A tyrosine stands on one helix of this site, with a phenylalanine one turn further along and charged side chains close by. It belongs to an HTH iclR-type domain-containing protein from Bacillota, and the sequence used here may be a single domain of that protein. The binder is a nanobody of 124 residues. All structures and binding effects described here come from computation, and none is a laboratory measurement.

Target sequence: MRMQTLSASSIRYLITMHSLSGERGMRCVDIARALHVTKPSVYRMMEALSDKALVQKEKYGMVFLTENGRELAVRYSAYYEIIFRFLCREFALPPEDAGNAVFALLAGISDERIGSMCEIMRDMS

Starting nanobody: QVQLQESGGGLEQAGDSLRLSCAASGLTDSILNMGWFRQAPGKEREFVAYINLMLGIIYYTNSVKGRFTISRDNAKNTVYLQMNSLKPEDTAVYYCARGKGLSLIIREENYEYWGQGTQVTVSS

Backbone model:
Amino acid sequence: MRMQTLSASSIRYLITMHSLSGERGMRCVDIARALHVTKPSVYRMMEALSDKALVQKEKYGMVFLTENGRELAVRYSAYYEIIFRFLCREFALPPEDAGNAVFALLAGISDERIGSMCEIMRDMS
Amino acid sequence: QVQLQESGGGLEQAGDSLRLSCAASGLTDSILNMGWFRQAPGKEREFVAYINLMLGIIYYTNSVKGRFTISRDNAKNTVYLQMNSLKPEDTAVYYCARGKGLSLIIREENYEYWGQGTQVTVSS
Repeated sequence: MRMQTLSASSIRYLITMHSLSGERGMRCVDIARALHVTKPSVYRMMEALSDKALVQKEKYGMVFLTENGRELAVRYSAYYEIIFRFLCREFALPPEDAGNAVFALLAGISDERIGSMCEIMRDMS
Repeated sequence: QVQLQESGGGLEQAGDSLRLSCAASGLTDSILNMGWFRQAPGKEREFVAYINLMLGIIYYTNSVKGRFTISRDNAKNTVYLQMNSLKPEDTAVYYCARGKGLSLIIREENYEYWGQGTQVTVSS
């Protein structure tokens, strides 16, 4: 079975959905508002993430993170926070640039290497 | 030590506007993940609005969507809540808070630092 990499956009959606999660899940319109994207863009991403078994669509435009989706979202949220804070602290990057750089790293480097980088960054703090 | 100080509360008429401020000090970075909560007399504290600079997201509870706007000024380490079209139901003590991380932004237990609150009263 081939490991699948996630796009920067997918990772942003997973982290955002984890942040918004409640007992009843979340509405696609709430995701669109949170990310400042269109509803059609959210629907396309929900299809893509559902195809990867990371989200589950429900009635009335509700979506949930699956168990696997939640696990990934928690992990990427931790990586994101570590790397974002490191870039802002050590390189004085503006928050917008730091965020874009973190998503590029998360999408462009294997999960194993990101984990190793985060251990190093945490030790330097 | 991180300290949060709300200001700008007061007595307003229904339909008026008011801007609350939350000045932060002692943060190692800028105001990265901040929320506003409110507590009406005899009720539990409830989520109002959230801004996260790390993710670039803004989120509101349904009852304030379209009327309230959360914003920030990085140079002043200050978060604002612009409250337009005020209703008597908006009467409450408003608190700003700093989130622990990126999870479950509507739950107050996920916030680690809180201001002392500012009273907003809206009369009909």

Residues are numbered sequentially along each chain, without an antibody numbering scheme. In the starting model, the nanobody's CDR2 lies across the target's Tyr80, Phe84 and the helix running from Arg12 to Leu20, while CDR3 hydrogen bonds to the target's Ser19. Two salt bridges join the binder's Asp29 and Lys65 to the target's Arg85 and Asp30, respectively. Each mutant carries one swap and is compared with the template, the best design so far.

## Ile58Leu

Ile58Leu, in CDR2, is predicted to leave binding about the same. The binder's isoleucine only grazes the target's Arg33, Ala34 and His36, and leucine grazes Ala34 alone. Elsewhere, the backbone hydrogen bond from the binder's Leu55 to the target's Arg12 disappears. So little of residue 58 is engaged in this pose that moving its branch point seems to cost nothing. Isoleucine stays.

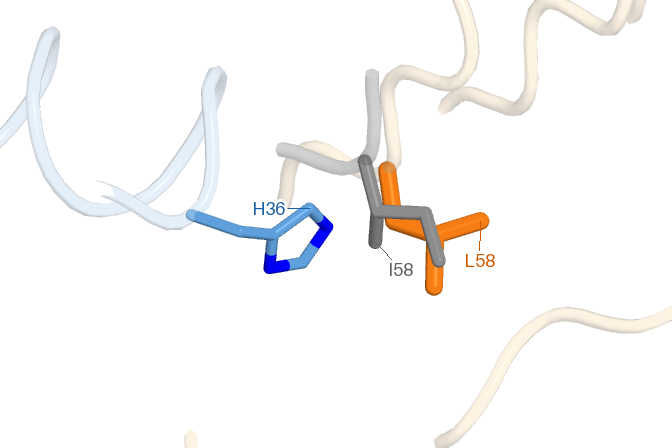
Ile58Leu beside the target's His36, with the old side chain in gray, the new one in orange and target residues in blue. In every panel, a dashed line is a polar contact in that particular model; a bond that most other predictions lack is treated as absent in the text.

## Leu102Gly

Leu102Gly, in CDR3, is predicted to weaken binding. In the template, this leucine rests against the target's Ser77 and Tyr80 while its backbone hydrogen bonds to Ser19. The mutant has no reliable docked structure, so its contacts cannot be read. Glycine removes the hydrophobic side chain and loosens the backbone, and either effect could unsettle the loop.

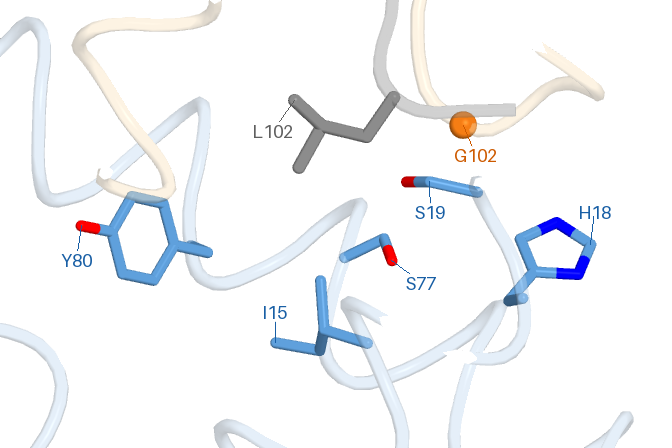
Leu102Gly with the target's Ile15, His18, Ser19, Ser77 and Tyr80.

## Leu102Tyr

Leu102Tyr underperforms in silico. Leucine's contacts with the target's Ser77 and Tyr80 give way to a complex too uncertain to interpret. An aromatic ring might seem a natural partner for Tyr80, but tyrosine is longer, flatter and more polar than leucine. Together with the glycine mutant, this suggests a space that needs filling with a particular shape. The template keeps Leu102.

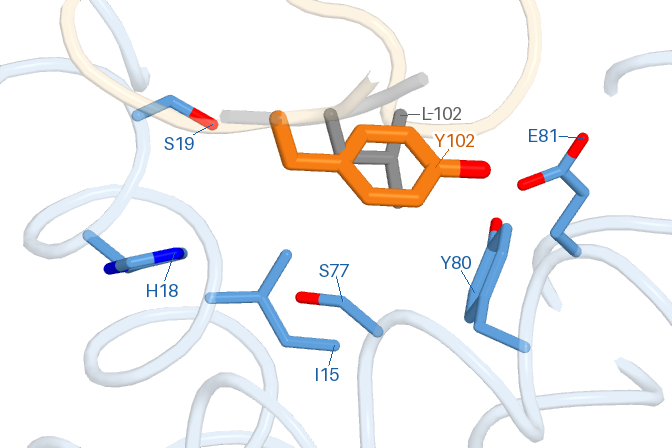
Leu102Tyr with the target's Ile15, His18, Ser19, Ser77, Tyr80 and Glu81.

## Leu53Trp

Leu53Trp, in CDR2, is computed to be roughly neutral. Tryptophan leans on the target's Pro95 just as leucine does. The binder's Ile58 also gains a main-chain hydrogen bond with the target's Ala34, and its Ile105 meets the target's Leu20, yet these additions bring no clear predicted benefit. Position 53 appears to have room for a large ring without rewarding it, and the swap is not kept.

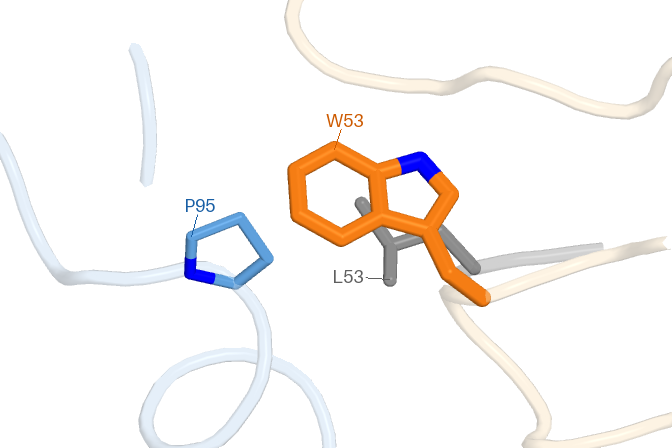
Leu53Trp next to the target's Pro95.

## Asp29Trp

With Asp29Trp, in CDR1, the modelled interface deteriorates. The binder's aspartate forms a salt bridge with the target's Arg85, whereas the tryptophan mutant cannot be placed on the target with confidence. Tryptophan can stack against arginine in other settings, but here the lost charge, the added bulk or both seem to outweigh that possibility. Asp29 remains.

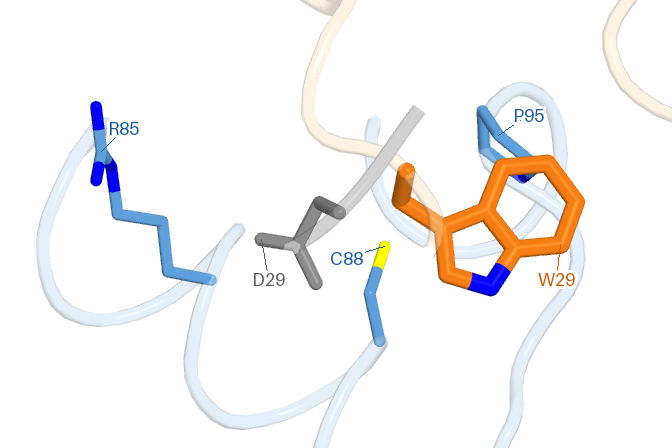
Asp29Trp with the target's Arg85, Cys88 and Pro95.

## Ser103Arg

Ser103Arg, in CDR3, is predicted to impair binding. The serine makes only glancing contact with the target's His18 and Ser19, and with arginine the docking becomes uncertain. A long, charged side chain may be hard to accommodate where the loop runs close to the target helix. A residue with little contact can still have little room to grow, and the serine is retained.

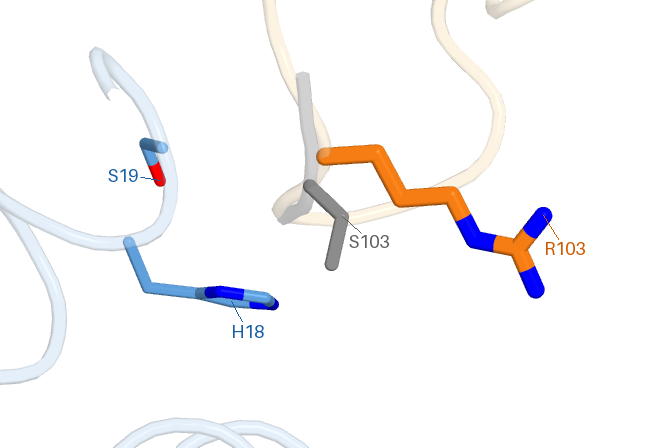
Ser103Arg beside the target's His18 and Ser19.

## Leu53Val

Leu53Val performs on a par with the template in silico. Valine preserves leucine's contact with the target's Pro95. Since valine, leucine and tryptophan all reach this proline and fare alike, the position probably offers an open hydrophobic contact with no strict size requirement. Leucine stays in place.

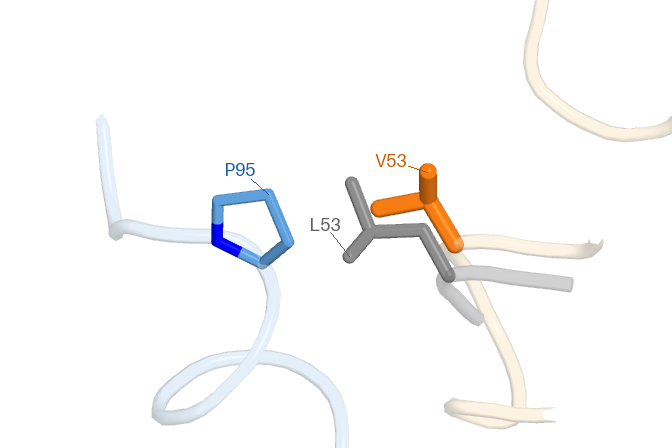
Leu53Val next to the target's Pro95.

## Ile58Thr

Ile58Thr leaves the modelled interface about as good as before. Threonine brushes the target's Ala34 and His36 but no longer Arg33, and the binder's Leu104 loses its contact with the target's Ser21. The new hydroxyl finds no hydrogen-bond partner on the target. As with leucine, the loosely engaged side chain seems to matter little in this template, which is unchanged.

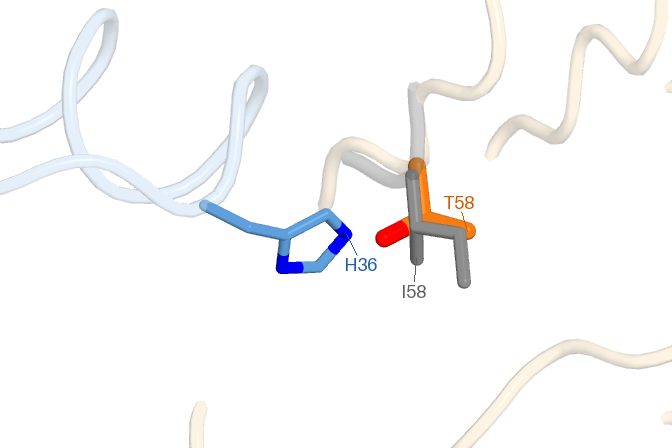
Ile58Thr beside the target's His36.

## Lys100Arg

Lys100Arg, in CDR3, is predicted to have little effect on binding. The lysine only skims the target's Glu81, and arginine makes no lasting contact with the target. The swap preserves the positive charge but does not turn a nearby acid into a salt-bridge partner. It is not carried forward.

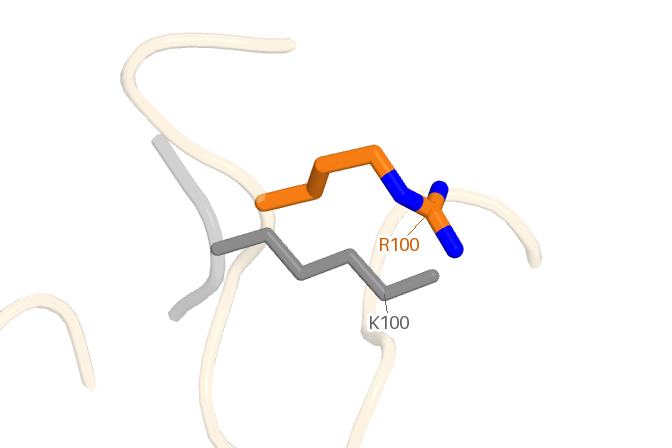
Lys100Arg, with no target residue close enough to be drawn.

## Leu55Phe

Leu55Phe, in CDR2, is predicted to strengthen binding. Leucine touches the target's Ile15 and Tyr80 and makes a backbone hydrogen bond to Arg12. Phenylalanine keeps the Ile15 and Tyr80 contacts and also presses against Arg12, Thr16 and Phe103, although the hydrogen bond is absent from this model.

The likely explanation is a hollow that leucine only partly fills. Its lining of aromatic rings and aliphatic groups suits a broad, nonpolar side chain, and the phenyl ring reaches more of it. This mutant becomes the template.

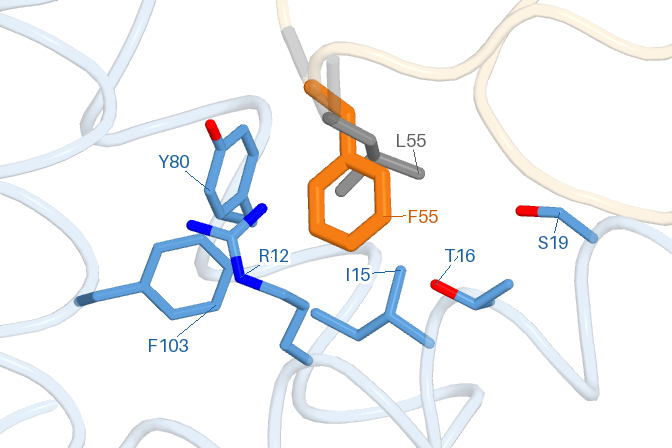
Leu55Phe among the target's Arg12, Ile15, Thr16, Ser19, Tyr80 and Phe103.

## Ser103Asn

Ser103Asn is computed to be neither favorable nor unfavorable. In the new template, the binder's Ser103 hydrogen bonds to the target's His18 and lies snugly against it. Asparagine keeps the hydrogen bond but loses the close packing. Set beside the earlier arginine mutant, this suggests that the position accepts compact, neutral polar residues. Serine stays.

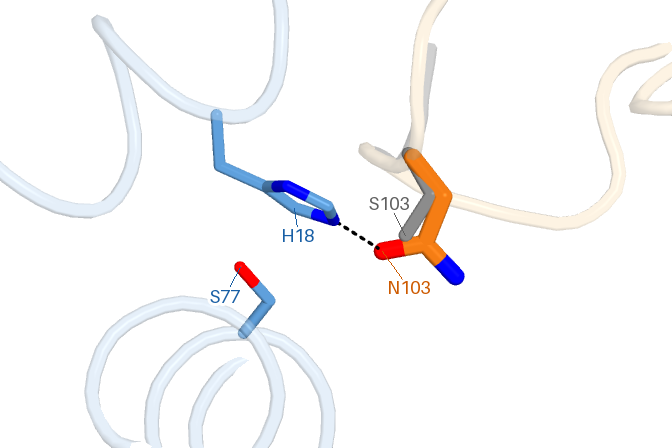
Ser103Asn with the target's His18 and Ser77.

## Ile105Val

With Ile105Val, in CDR3, the modelled interface improves. Both residues form a main-chain hydrogen bond with the target's Ser19, but valine, shorter by one carbon, gives up isoleucine's packing against that serine. Elsewhere, the binder's Ile57 gains contact with the target's Leu20, and its Leu102 with Tyr80. The binder's Met54, Leu102 and Leu104 lose contact with the target's Glu81, Ser77 and Ser21, respectively.

These mixed changes do not clearly explain the gain, though a smaller side chain may let the loops settle more comfortably. Val105 joins Phe55 in the template.

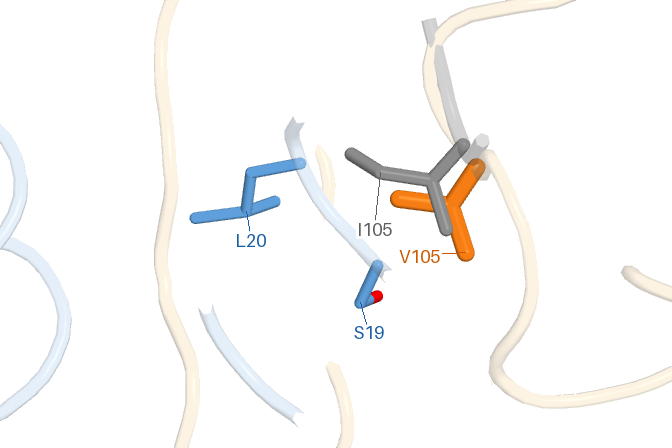
Ile105Val beside the target's Ser19 and Leu20.

## Ile57Val

Ile57Val, in CDR2, is predicted to improve binding by a wide margin. Valine touches the target's Thr16 and Leu20 just as isoleucine does, so the differences lie around it. The binder's neighboring Ile58 now forms a main-chain hydrogen bond with the target's Ala34 and rests against His36, and Leu102 regains the target's Ser77. Meanwhile the binder's Asp29 loses its salt bridge to Arg85, Met54 its backbone hydrogen bond to Tyr80, and Phe55 its contact with Thr16.

Trimming residue 57 plausibly lets this stretch of CDR2 sit closer to the target. The Ala34 hydrogen bond is unlikely to be the whole explanation, since it also appears with Leu53Trp to no clear advantage. Val57 is carried forward with Phe55 and Val105.

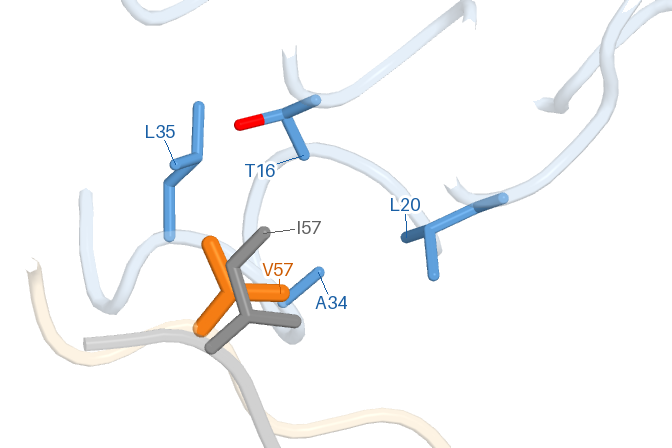
Ile57Val with the target's Thr16, Leu20, Ala34 and Leu35.

## Leu102Asn

Leu102Asn is predicted to weaken binding severely. The leucine is by now surrounded by the target's Ile15, Ser77, Tyr80 and Glu81, with backbone hydrogen bonds to Ser19 and Glu81. The asparagine mutant yields no trustworthy arrangement of the two proteins. Asparagine resembles leucine in outline, but burying its amide costs hydrogen bonds to water. With glycine and tyrosine also unfavorable, the position seems to require both leucine's size and its nonpolar character, and Leu102 is kept.

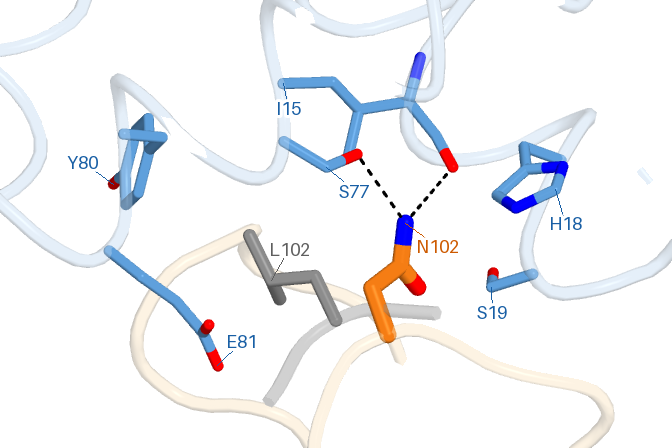
Leu102Asn with the target's Ile15, His18, Ser19, Ser77, Tyr80 and Glu81.

## Asp29Asn

Asp29Asn is computed to be strongly unfavorable. The aspartate now makes only marginal contact with the target's Arg85, and asparagine has no persistent target contact. Farther away, the binder's Ile58 loses both its hydrogen bond with the target's Ala34 and its packing against His36.

The local contacts do not account for so large an effect. Both replacements tried here remove the negative charge, so longer-range attraction or a role in shaping CDR1 may be involved. The template keeps its aspartate.

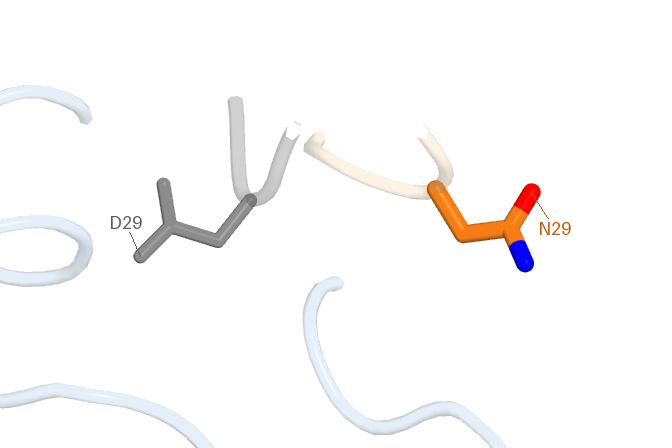
Asp29Asn, with the old binder laid onto the new pose and no target residue close enough to be drawn.

## Ile58Leu on the current template

Ile58Leu now greatly underperforms in silico. The template's isoleucine makes a main-chain hydrogen bond with the target's Ala34 and lies against His36, whereas leucine merely brushes Ala34. Isoleucine branches at its beta carbon and favors an extended backbone, which may help hold this pairing in place.

The same swap is neutral in the starting design, where neither interaction is there to lose. A position's tolerance can evidently change as its neighbors change. Ile58 stays.

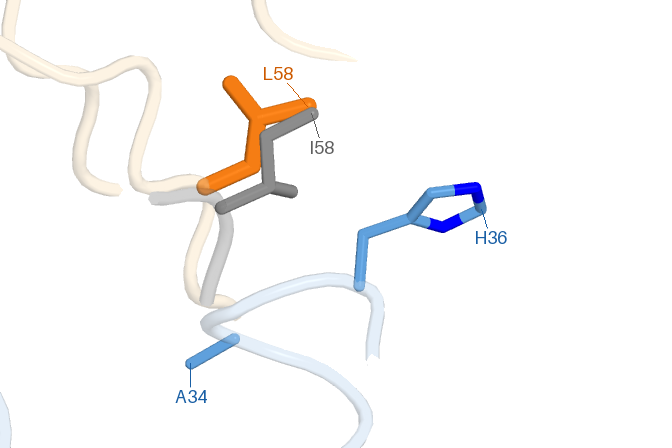
Ile58Leu with the target's Ala34 and His36.

## Tyr50Phe

Tyr50Phe, in CDR2, is predicted to impair binding markedly. The binder's tyrosine has only faint contact with the target's Ser19 and Leu20, yet without its hydroxyl no dependable complex emerges. The contacts do not explain this, although the hydroxyl might help organize the nanobody's own loops. Tyr50 is retained.

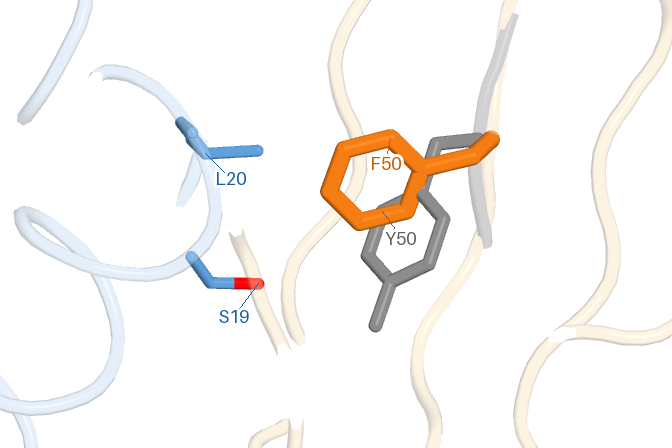
Tyr50Phe, with the mutant laid onto the earlier design's pose, near the target's Ser19 and Leu20.

## The resulting design and what the target favors

The best design overall is Leu55Phe+Ile57Val+Ile105Val. It far outperforms the starting nanobody in silico, and its interface is predicted with confidence.

Final nanobody: QVQLQESGGGLEQAGDSLRLSCAASGLTDSILNMGWFRQAPGKEREFVAYINLMFGVIYYTNSVKGRFTISRDNAKNTVYLQMNSLKPEDTAVYYCARGKGLSLVIREENYEYWGQGTQVTVSS

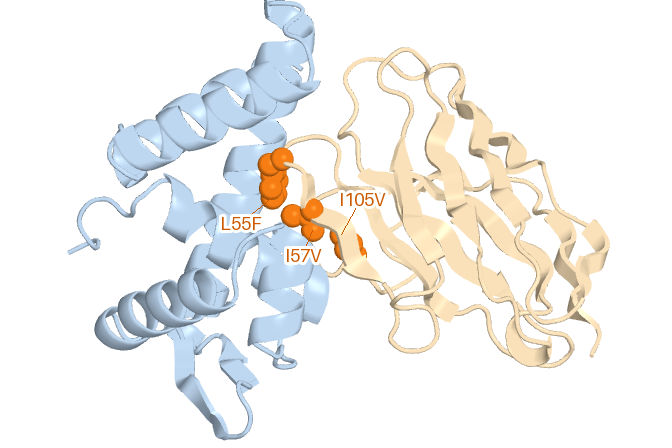
The whole final complex, with the target in pale blue, the binder in pale orange and the side chains that differ from the start as orange spheres.

The predictions favor two hydrophobic anchors around the target's Tyr80. One is a phenylalanine at binder position 55, which also reaches the target's Arg12 and Phe103. The other is a leucine at position 102, enclosed by Ile15, Ser77, Tyr80 and Glu81. The binder's Met54 adds packing against Tyr80 and Phe84, although no swap tests it.

Beside these anchors, the predictions favor compact side chains and close backbone pairing. Valine is preferred to isoleucine at binder positions 57 and 105, with the main chain of residue 105 bonded to the target's Ser19. Isoleucine suits position 58 once its backbone pairs with the target's Ala34, and a small polar residue at 103 suits the target's His18. Position 53 accepts nonpolar side chains of varied size, and position 100 accepts lysine or arginine, at least in the starting design.

The changes computed to be unfavorable are a missing, aromatic or polar side chain at 102, arginine at 103, and leucine at 58 once that segment is engaged. The predictions also favor keeping the binder's Asp29 and Tyr50, even though their direct contacts with the target are faint.